The binder studied here covers a largely helical, largely nonpolar surface of a putative signal transducing protein from Oligoflexus sp., reaching from a helix to the loops nearby. It is a nanobody, a single antibody domain with three variable loops, CDR1, CDR2 and CDR3, on a supporting framework. All structures and binding effects described here come from computation, and none was measured in a laboratory.

The target sequence, possibly one domain of the protein, is: MNANIKKWVLLTSFSDRLQADLAACAIRGSGIRVELKSDDAGGLYPPLTVAYGVELYVPEEQLDHAKELLQGISDA

The starting nanobody is: EVQLVESGGGLVQAGGSLRLSCAASGSIGGIIAMGWYRQAPGKQRVVVASIASSGTTDYSNSVKGRFTISRDNAKNTVYLQMNSLKPEDTAVYYCWLILLGLPIYWGQGTQVTVSS

Co-folded model of the target and the binder:
């Protein structure tokens, strides 16, 4: 039996960790859930796959609200 | 136009306390969040603490339990109470402000130096 599970979708990504953190602060401050994903494989063994950037994910049903918030936060 | 003015930085011995203030002035619209980030020499800029318009606060793990952010809504001023300071807290602390529909603002920074 399937539950109605909220789907997390990609909202946006940033190359600058500070900007990602600040955007997350704004999103959480508006009552929207956000998860940050950074593919930082700074492990001890090669091959190291380093994907720069920080991705922000939000619940699908809050995506439109999150996009509206980011419209005002867009980089200058 | 918005201006952020930080104050309260300085030199303090380890274990001591400082309180930073950041006053926002100018054309202040809808505030979404305010907070602080810091940068030590040769290190990345990292968010230290944030407070949303709802009053919700968040902290980096390195400062939880030692730092407290608060806001005076009437004055558009945010405070960072820093207790149990350690040498690794030495950095320039910058206030930041997120307004609805505008770019992120930040100030010029205030130096905090913690001696052992």
């Amino acid at each position: 039996m399937n539950a109605n599970i909220k789907k997390w979708v990609l909202l946006t990504s940033f190359s600058d960790r500070l900007q990602a953190d600040l955007a997350a602060c704004a999103i959480r401050g508006s009552g929207i859930r956000v998860e940050l994903k950074s593919d930082d494989a700074g492990g001890l063994y090669p091959p190291l796959t380093v994907a720069y950037g920080v991705e922000l994910y939000v619940p699908e049903e809050q995506l439109d609200h999150a996009k509206e918030l980011l419209q005002g936060i867009s980089d200058a | 136009e918005v201006q952020l003015v930080e104050s309260g930085g300085g030199l303090v011995q380890a274990g001591g306390s400082l309180r930073l203030s950041c006053a926002a002035s100018g054309s202040i619209g809808g505030i979404i969040a305010m907070g602080w980030y810091r940068q030590a020499p040769g290190k990345q800029r990292v968010v230290v603490a944030s407070i949303a318009s709802s009053g919700t606060t968040d902290y980096s793990n390195s400062v939880k339990g030692r730092f407290t952010i608060s806001r005076d809504n009437a004055k558009n001023t945010v405070y960072l109470q820093m207790n149990s300071l350690k040498p690794e807290d030495t950095a320039v602390y910058y206030c930041w402000l997120i307004l609805l529909g505008l770019p992120i603002y930040w100030g010029q920074g205030t130096q905090v130096t913690v001696s052992s």

Residues are numbered sequentially along each chain, without an antibody numbering scheme. In the starting model, the binder's Trp96, Ile98 and Ile104 in CDR3 gather around the target's Leu22. Further along that helix, the binder's Ile32, Ser50 and Ala52 meet the target's Ala26, Cys25 and Gly29, respectively. From the framework, Tyr37 and Arg45 lie against the target's Leu18, and Arg45 forms a salt bridge with the target's Asp16. Each trial edits the current lead, the best design so far, and is compared with it.

What does G101E+I104G do in CDR3? It is predicted to weaken binding, so the starting design remains the current lead. The binder's Gly101 only grazes the target's Gly72, while Ile104 rests on the target's Leu22. The variant cannot be placed reliably on the target. Removing a hydrophobic side chain and adding a charge to the loop could each be costly, and this trial cannot separate them.

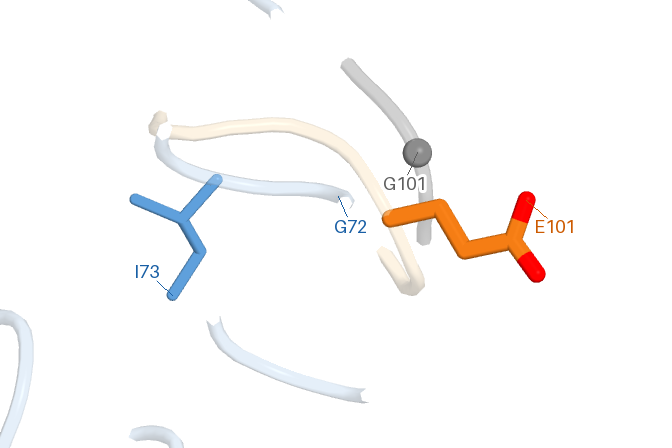
G101E is shown near the target's Gly72 and Ile73, with the old side chain gray, the new one orange and target residues blue. The close-ups each come from a single predicted structure, whose polar contacts are dashed; the text follows the consensus of the predictions, so the two can differ.

How does I104F fare? Predicted affinity increases, and the edit is carried forward. Where isoleucine reaches only the target's Leu22, phenylalanine also meets Phe14, Gln19 and Ile73. The broad ring probably covers nonpolar surface that the smaller side chain leaves open. Elsewhere, the binder's Ala33 gains the target's Ala26, Ser54 and Thr56 engage the target's Gly29, and Val47 loses the target's Leu22.

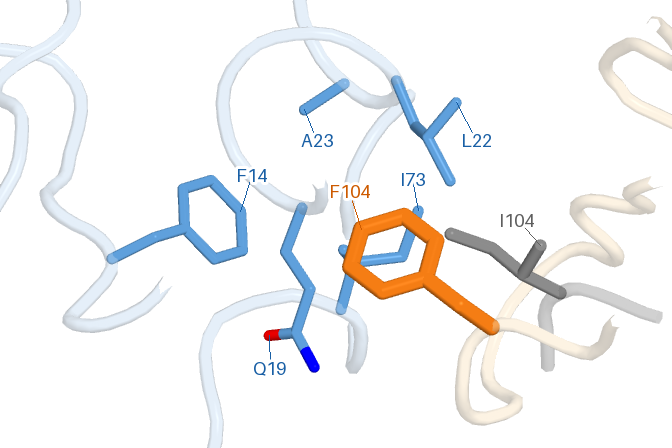
I104F is shown with the target's Phe14, Gln19, Leu22, Ala23 and Ile73.

What follows from I98L+F104R? The predicted effect is strongly negative, and neither edit is kept. In the current lead, both binder positions touch the target's Leu22 and Ile73, but the variant has no dependable binding orientation. Arginine brings a charge to a greasy patch, which is a plausible cause, although leucine's different branching may also fit poorly.

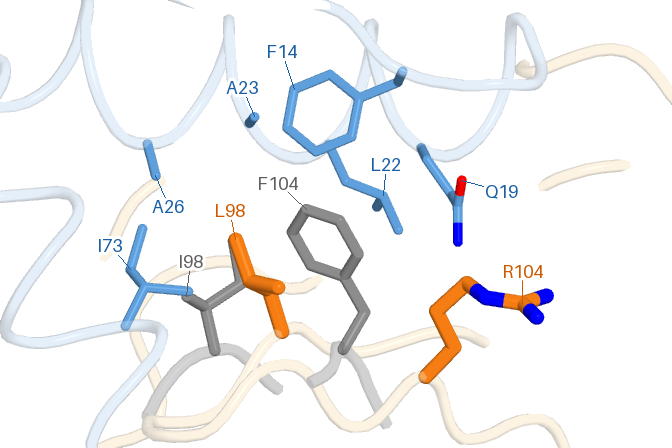
F104R and I98L are shown with target residues including Phe14, Gln19, Leu22, Ala26 and Ile73.

What about T56S+W96Y, spanning CDR2 and CDR3? This pair is predicted to impair binding severely and is dropped. Before the edits, the binder's Thr56 touches the target's Gly29, and Trp96 spans the target's Leu22 and Cys25. Afterward, the modelled arrangement is too uncertain to assign contacts. Tyrosine may cover the helix less fully than tryptophan, though the loss of threonine's methyl group could also contribute.

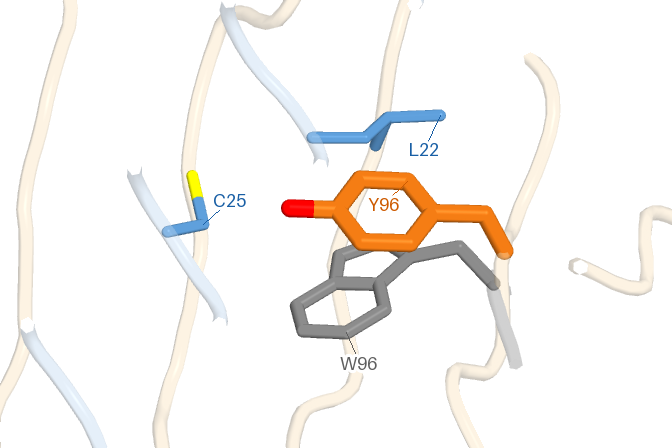
W96Y is shown with the target's Leu22 and Cys25.

What happens with I98V? It is computed to be favorable and joins the current lead. Valine, one carbon shorter, keeps the target's Leu22 and exchanges Ile73 for Ala26. The neighboring loop gains contacts too: the binder's Leu100 meets the target's Gly72, Gly101 forms a backbone-to-backbone hydrogen bond with the target's Leu69, and Leu102 meets the target's Leu70. Meanwhile the binder's Ser54 and Thr56 lose the target's Gly29, and Val47 loses the target's Asp21. The smaller side chain may let CDR3 settle more snugly.

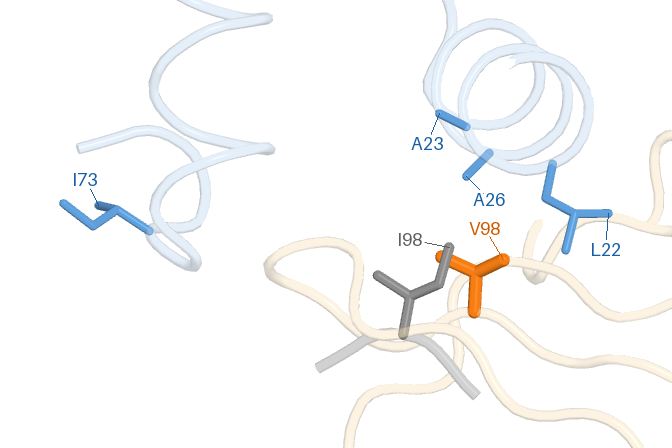
I98V is shown with the target's Leu22, Ala23, Ala26 and Ile73.

How does S50D in CDR2 compare? Predicted affinity decreases, so serine stays. Both side chains sit against the target's Cys25, and the contacts alone do not explain the difference. A carboxylate is costly to shield from water, and cysteine probably offers it little compensation.

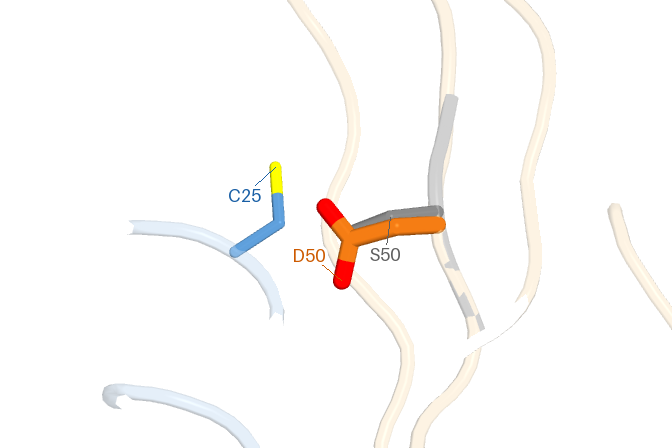
S50D is shown with the target's Cys25.

And S50D+L102P? The combination is computed to be highly unfavorable and is set aside. In the current lead, the binder's Ser50 touches the target's Cys25 and Leu102 touches the target's Leu70, but the variant finds no trustworthy placement. Since S50D alone carries a smaller predicted penalty, proline seems to add harm, perhaps by restricting the backbone and removing leucine's reach.

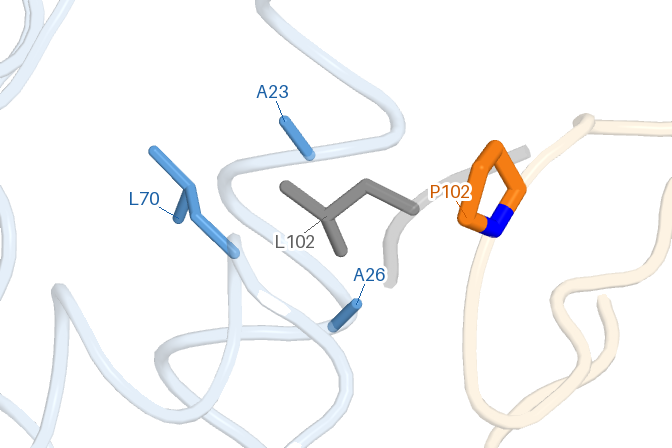
L102P is shown with the target's Ala23, Ala26 and Leu70, with the variant laid onto the earlier design's pose.

What is the effect of S54G in CDR2? Predicted affinity is essentially unchanged, and the current lead stands. The binder's Ser54 by now only brushes the target's Gly29, and glycine makes no lasting contact. This side chain appears to contribute little at the edge of the interface.

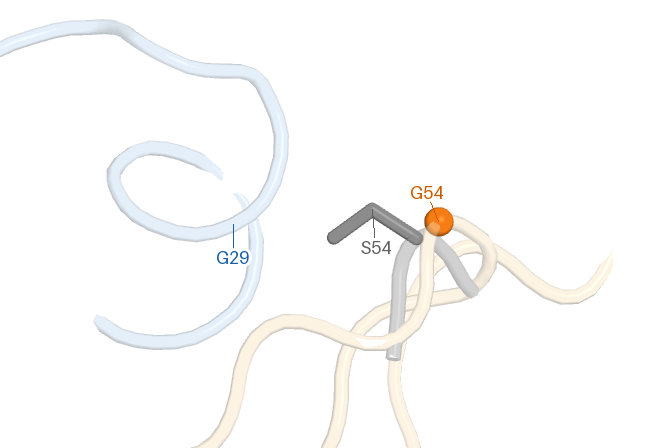
S54G is shown near the target's Gly29.

What comes of S53P+T56V in the same loop? The pair is predicted to strengthen binding, and both edits are carried forward. Neither binder position touches the target consistently, before or after, so contacts do not account for the gain. Proline might steady the loop, or valine might suit the local backbone, but neither edit is tested alone.

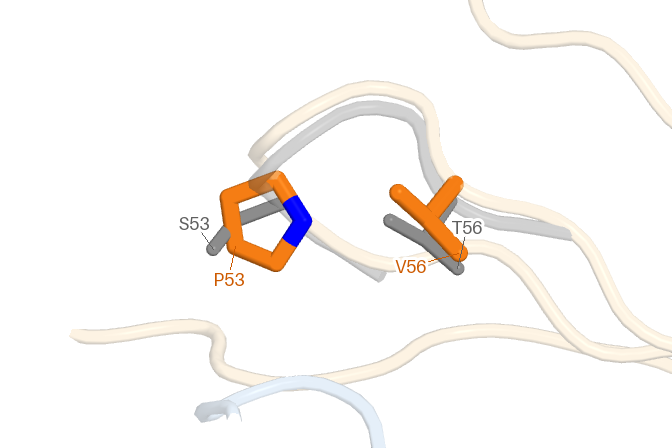
S53P and T56V are shown, with no target residue close enough to be drawn.

How does A52H+L100I turn out? Predicted affinity decreases sharply, and the pair is discarded. The binder's Ala52 touches the target's Gly29, and histidine keeps that contact while adding Cys25. The binder's Leu100 lies against the target's Leu69 and Gly72, whereas isoleucine only skims Leu69. Histidine may crowd the helix, or isoleucine's branch near the backbone may spoil the loop's fit.

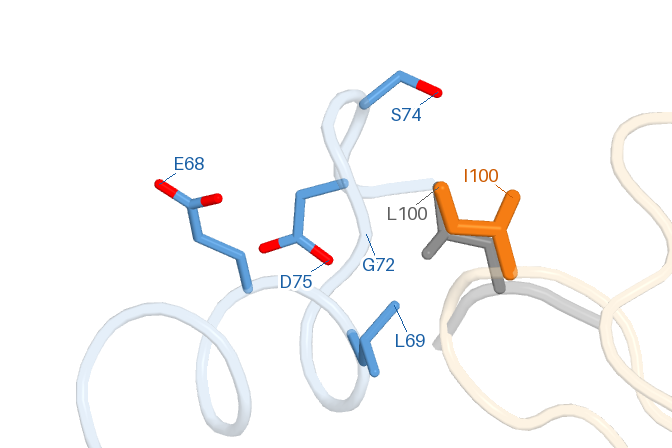
L100I is shown with the target's Glu68, Leu69, Gly72, Ser74 and Asp75.

What does F104Y do? It is predicted to weaken binding greatly, so phenylalanine stays. In the current lead, the binder's Phe104 nestles among the target's Phe14, Gln19, Leu22 and Ala23. Tyrosine keeps Gln19 and Leu22 and hydrogen bonds to the Gln19 backbone, but loses Phe14 and Ala23. The binder's Trp106 also loses the target's Leu22. Accommodating the hydroxyl probably shifts the ring, and the new hydrogen bond does not seem to repay the lost packing.

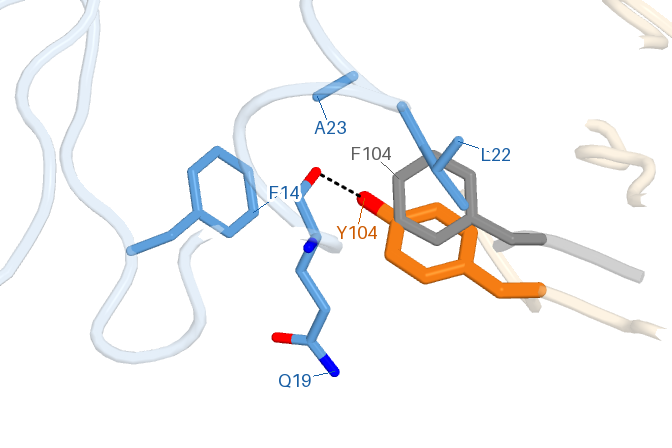
F104Y is shown with the target's Phe14, Gln19, Leu22 and Ala23.

Where does S50K+G101T lead? Its predicted effect is strongly negative, and it is not adopted. The binder's Ser50 normally meets the target's Cys25, and Gly101 hydrogen bonds to the backbone of the target's Leu69. No reliable complex emerges for the variant. A long, charged lysine beside the helix and a branched threonine in the loop are both possible causes.

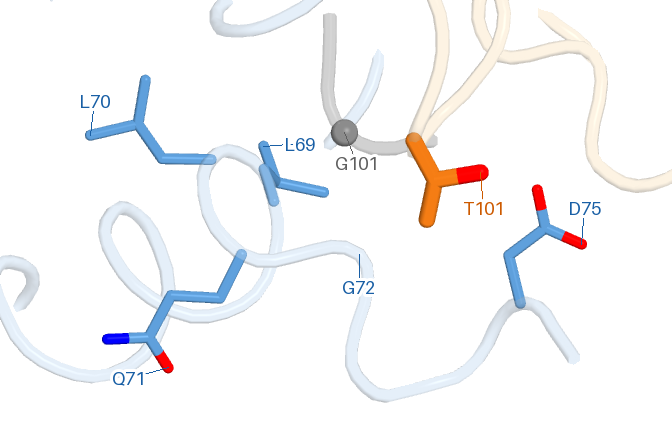
G101T is shown with the target's Leu69, Leu70, Gln71, Gly72 and Asp75, with the variant laid onto the earlier design's pose.

How about S50Y+L102S? These edits are predicted to impair binding heavily, leaving the current lead in place. Tyrosine at binder position 50 still touches the target's Cys25. At position 102, leucine's contact with the target's Leu70 gives way to a backbone hydrogen bond between serine and the target's Ile73. Either added bulk by the helix or lost hydrophobic contact in the loop could be responsible.

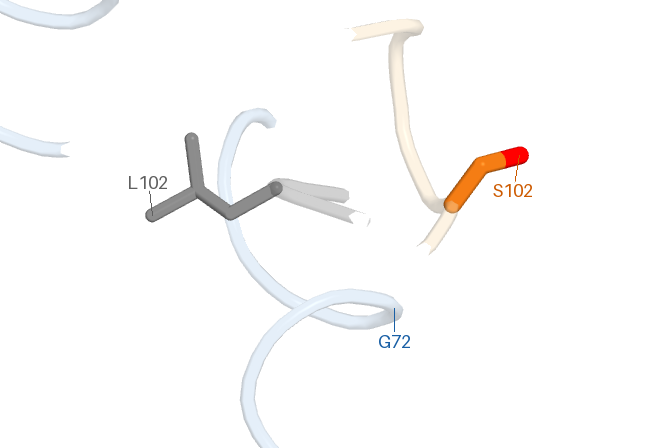
L102S is shown near the target's Gly72, with the old binder laid onto the new pose.

What results from G101T+L102I? The pair is computed to be very unfavorable and is left behind. Binder position 101 loses its hydrogen bond to the target's Leu69, position 102 loses the target's Leu70, and both new residues merely graze the target's Gly72. The binder's Leu100 also loses the target's Leu69 and Gly72. Threonine and isoleucine both branch next to the backbone, which may keep this loop from adopting its earlier shape.

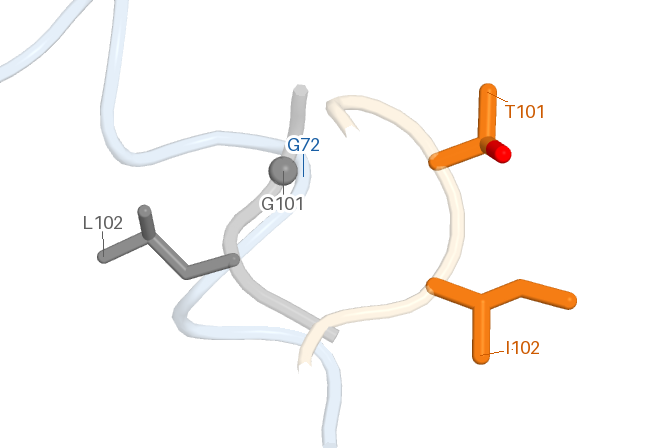
L102I and G101T are shown near the target's Gly72, with the old binder laid onto the new pose.

What does I32L+P103I bring? It is predicted to improve binding, and both edits enter the current lead. In CDR1, leucine keeps isoleucine's contact with the target's Ala26 and adds Leu69, linking the two helices. Binder position 103 makes no persistent contact as either proline or isoleucine. The added nonpolar contact is a reasonable explanation, but replacing proline could also help CDR3 indirectly.

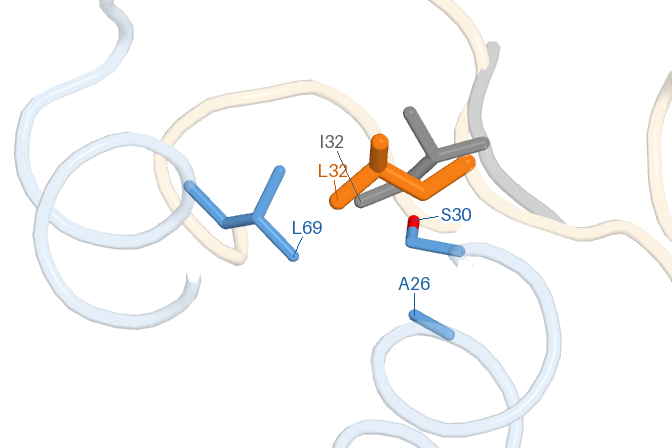
I32L is shown with the target's Ala26, Ser30 and Leu69.

How does L100R fare? The predicted effect is about neutral, and leucine is retained. The binder's Leu100 lies against the target's Leu69, Gly72 and Ser74, while arginine instead hydrogen bonds to the backbone of the target's Glu68. The position may be exposed enough for a flexible, charged side chain to trade packing for a polar contact.

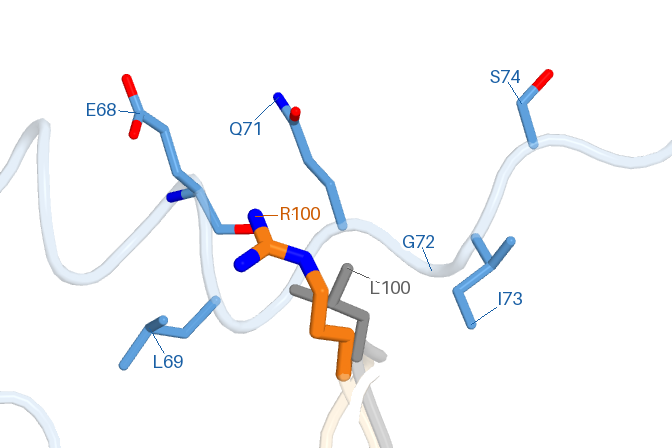
L100R is shown with target residues including Glu68, Leu69, Gly72 and Ser74.

What happens with G101I? Predicted affinity decreases steeply, so glycine stays. Isoleucine preserves the backbone hydrogen bond to the target's Leu69 and adds contacts with Leu70 and Gln71, while the binder's Leu100 loses the target's Ser74. These changes do not readily explain so large a penalty. Glycine may allow a backbone shape that other residues strain to adopt, which would also fit the glutamate and threonine variants.

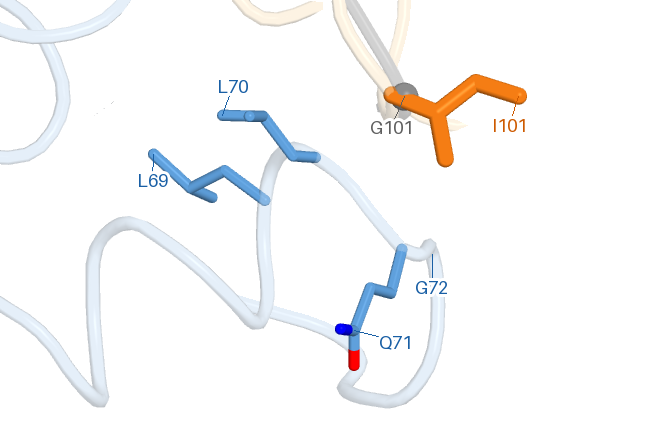
G101I is shown with the target's Leu69, Leu70, Gln71 and Gly72.

The best design overall carries I32L+S53P+T56V+I98V+P103I+I104F. Its predicted binding is far stronger than that of the starting nanobody, and its interface is modelled with confidence.

Its sequence is: EVQLVESGGGLVQAGGSLRLSCAASGSIGGILAMGWYRQAPGKQRVVVASIAPSGVTDYSNSVKGRFTISRDNAKNTVYLQMNSLKPEDTAVYYCWLVLLGLIFYWGQGTQVTVSS

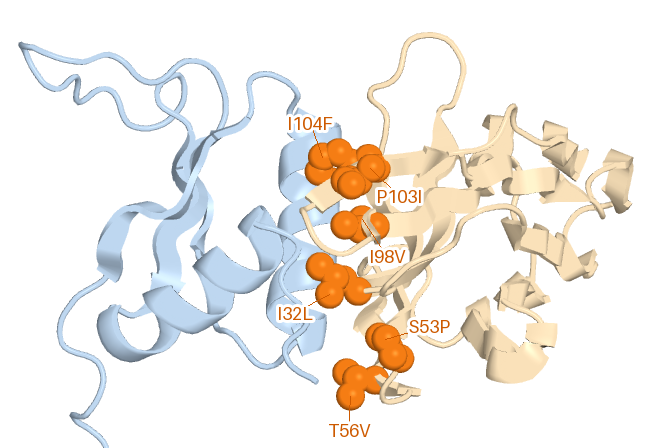
The whole final complex is shown with the target pale blue, the binder pale orange and the side chains that differ from the start as orange spheres.

For this target, the predictions favor closely fitted nonpolar side chains around its Leu22. On the binder, that means phenylalanine at 104, reaching toward the target's Phe14 and Ala23, and a compact valine at 98, flanked by Trp96 and Trp106. The binder's Leu32 links the target's Ala26 and Leu69, and the small Ser50 and Ala52 sit against the target's Cys25 and Gly29. The framework's Tyr37 and Arg45 still cover the target's Leu18, and Arg45 keeps its salt bridge to the target's Asp16, though neither is varied here. Along the target's second helix, the predictions favor glycine at binder position 101 and leucine at 102. Position 100 accepts leucine or arginine, and 54 accepts serine or glycine.

The clearest things to avoid, according to the predictions, are a ring hydroxyl at binder position 104, aspartate at 50 and a bulky side chain at 101. Large residues at 50 or 52, arginine at 104 and replacements for Trp96 or Leu102 are also suspect, though they appear only in paired edits. An extra hydrogen bond or contact is not enough to raise predicted affinity here, especially when it displaces existing packing.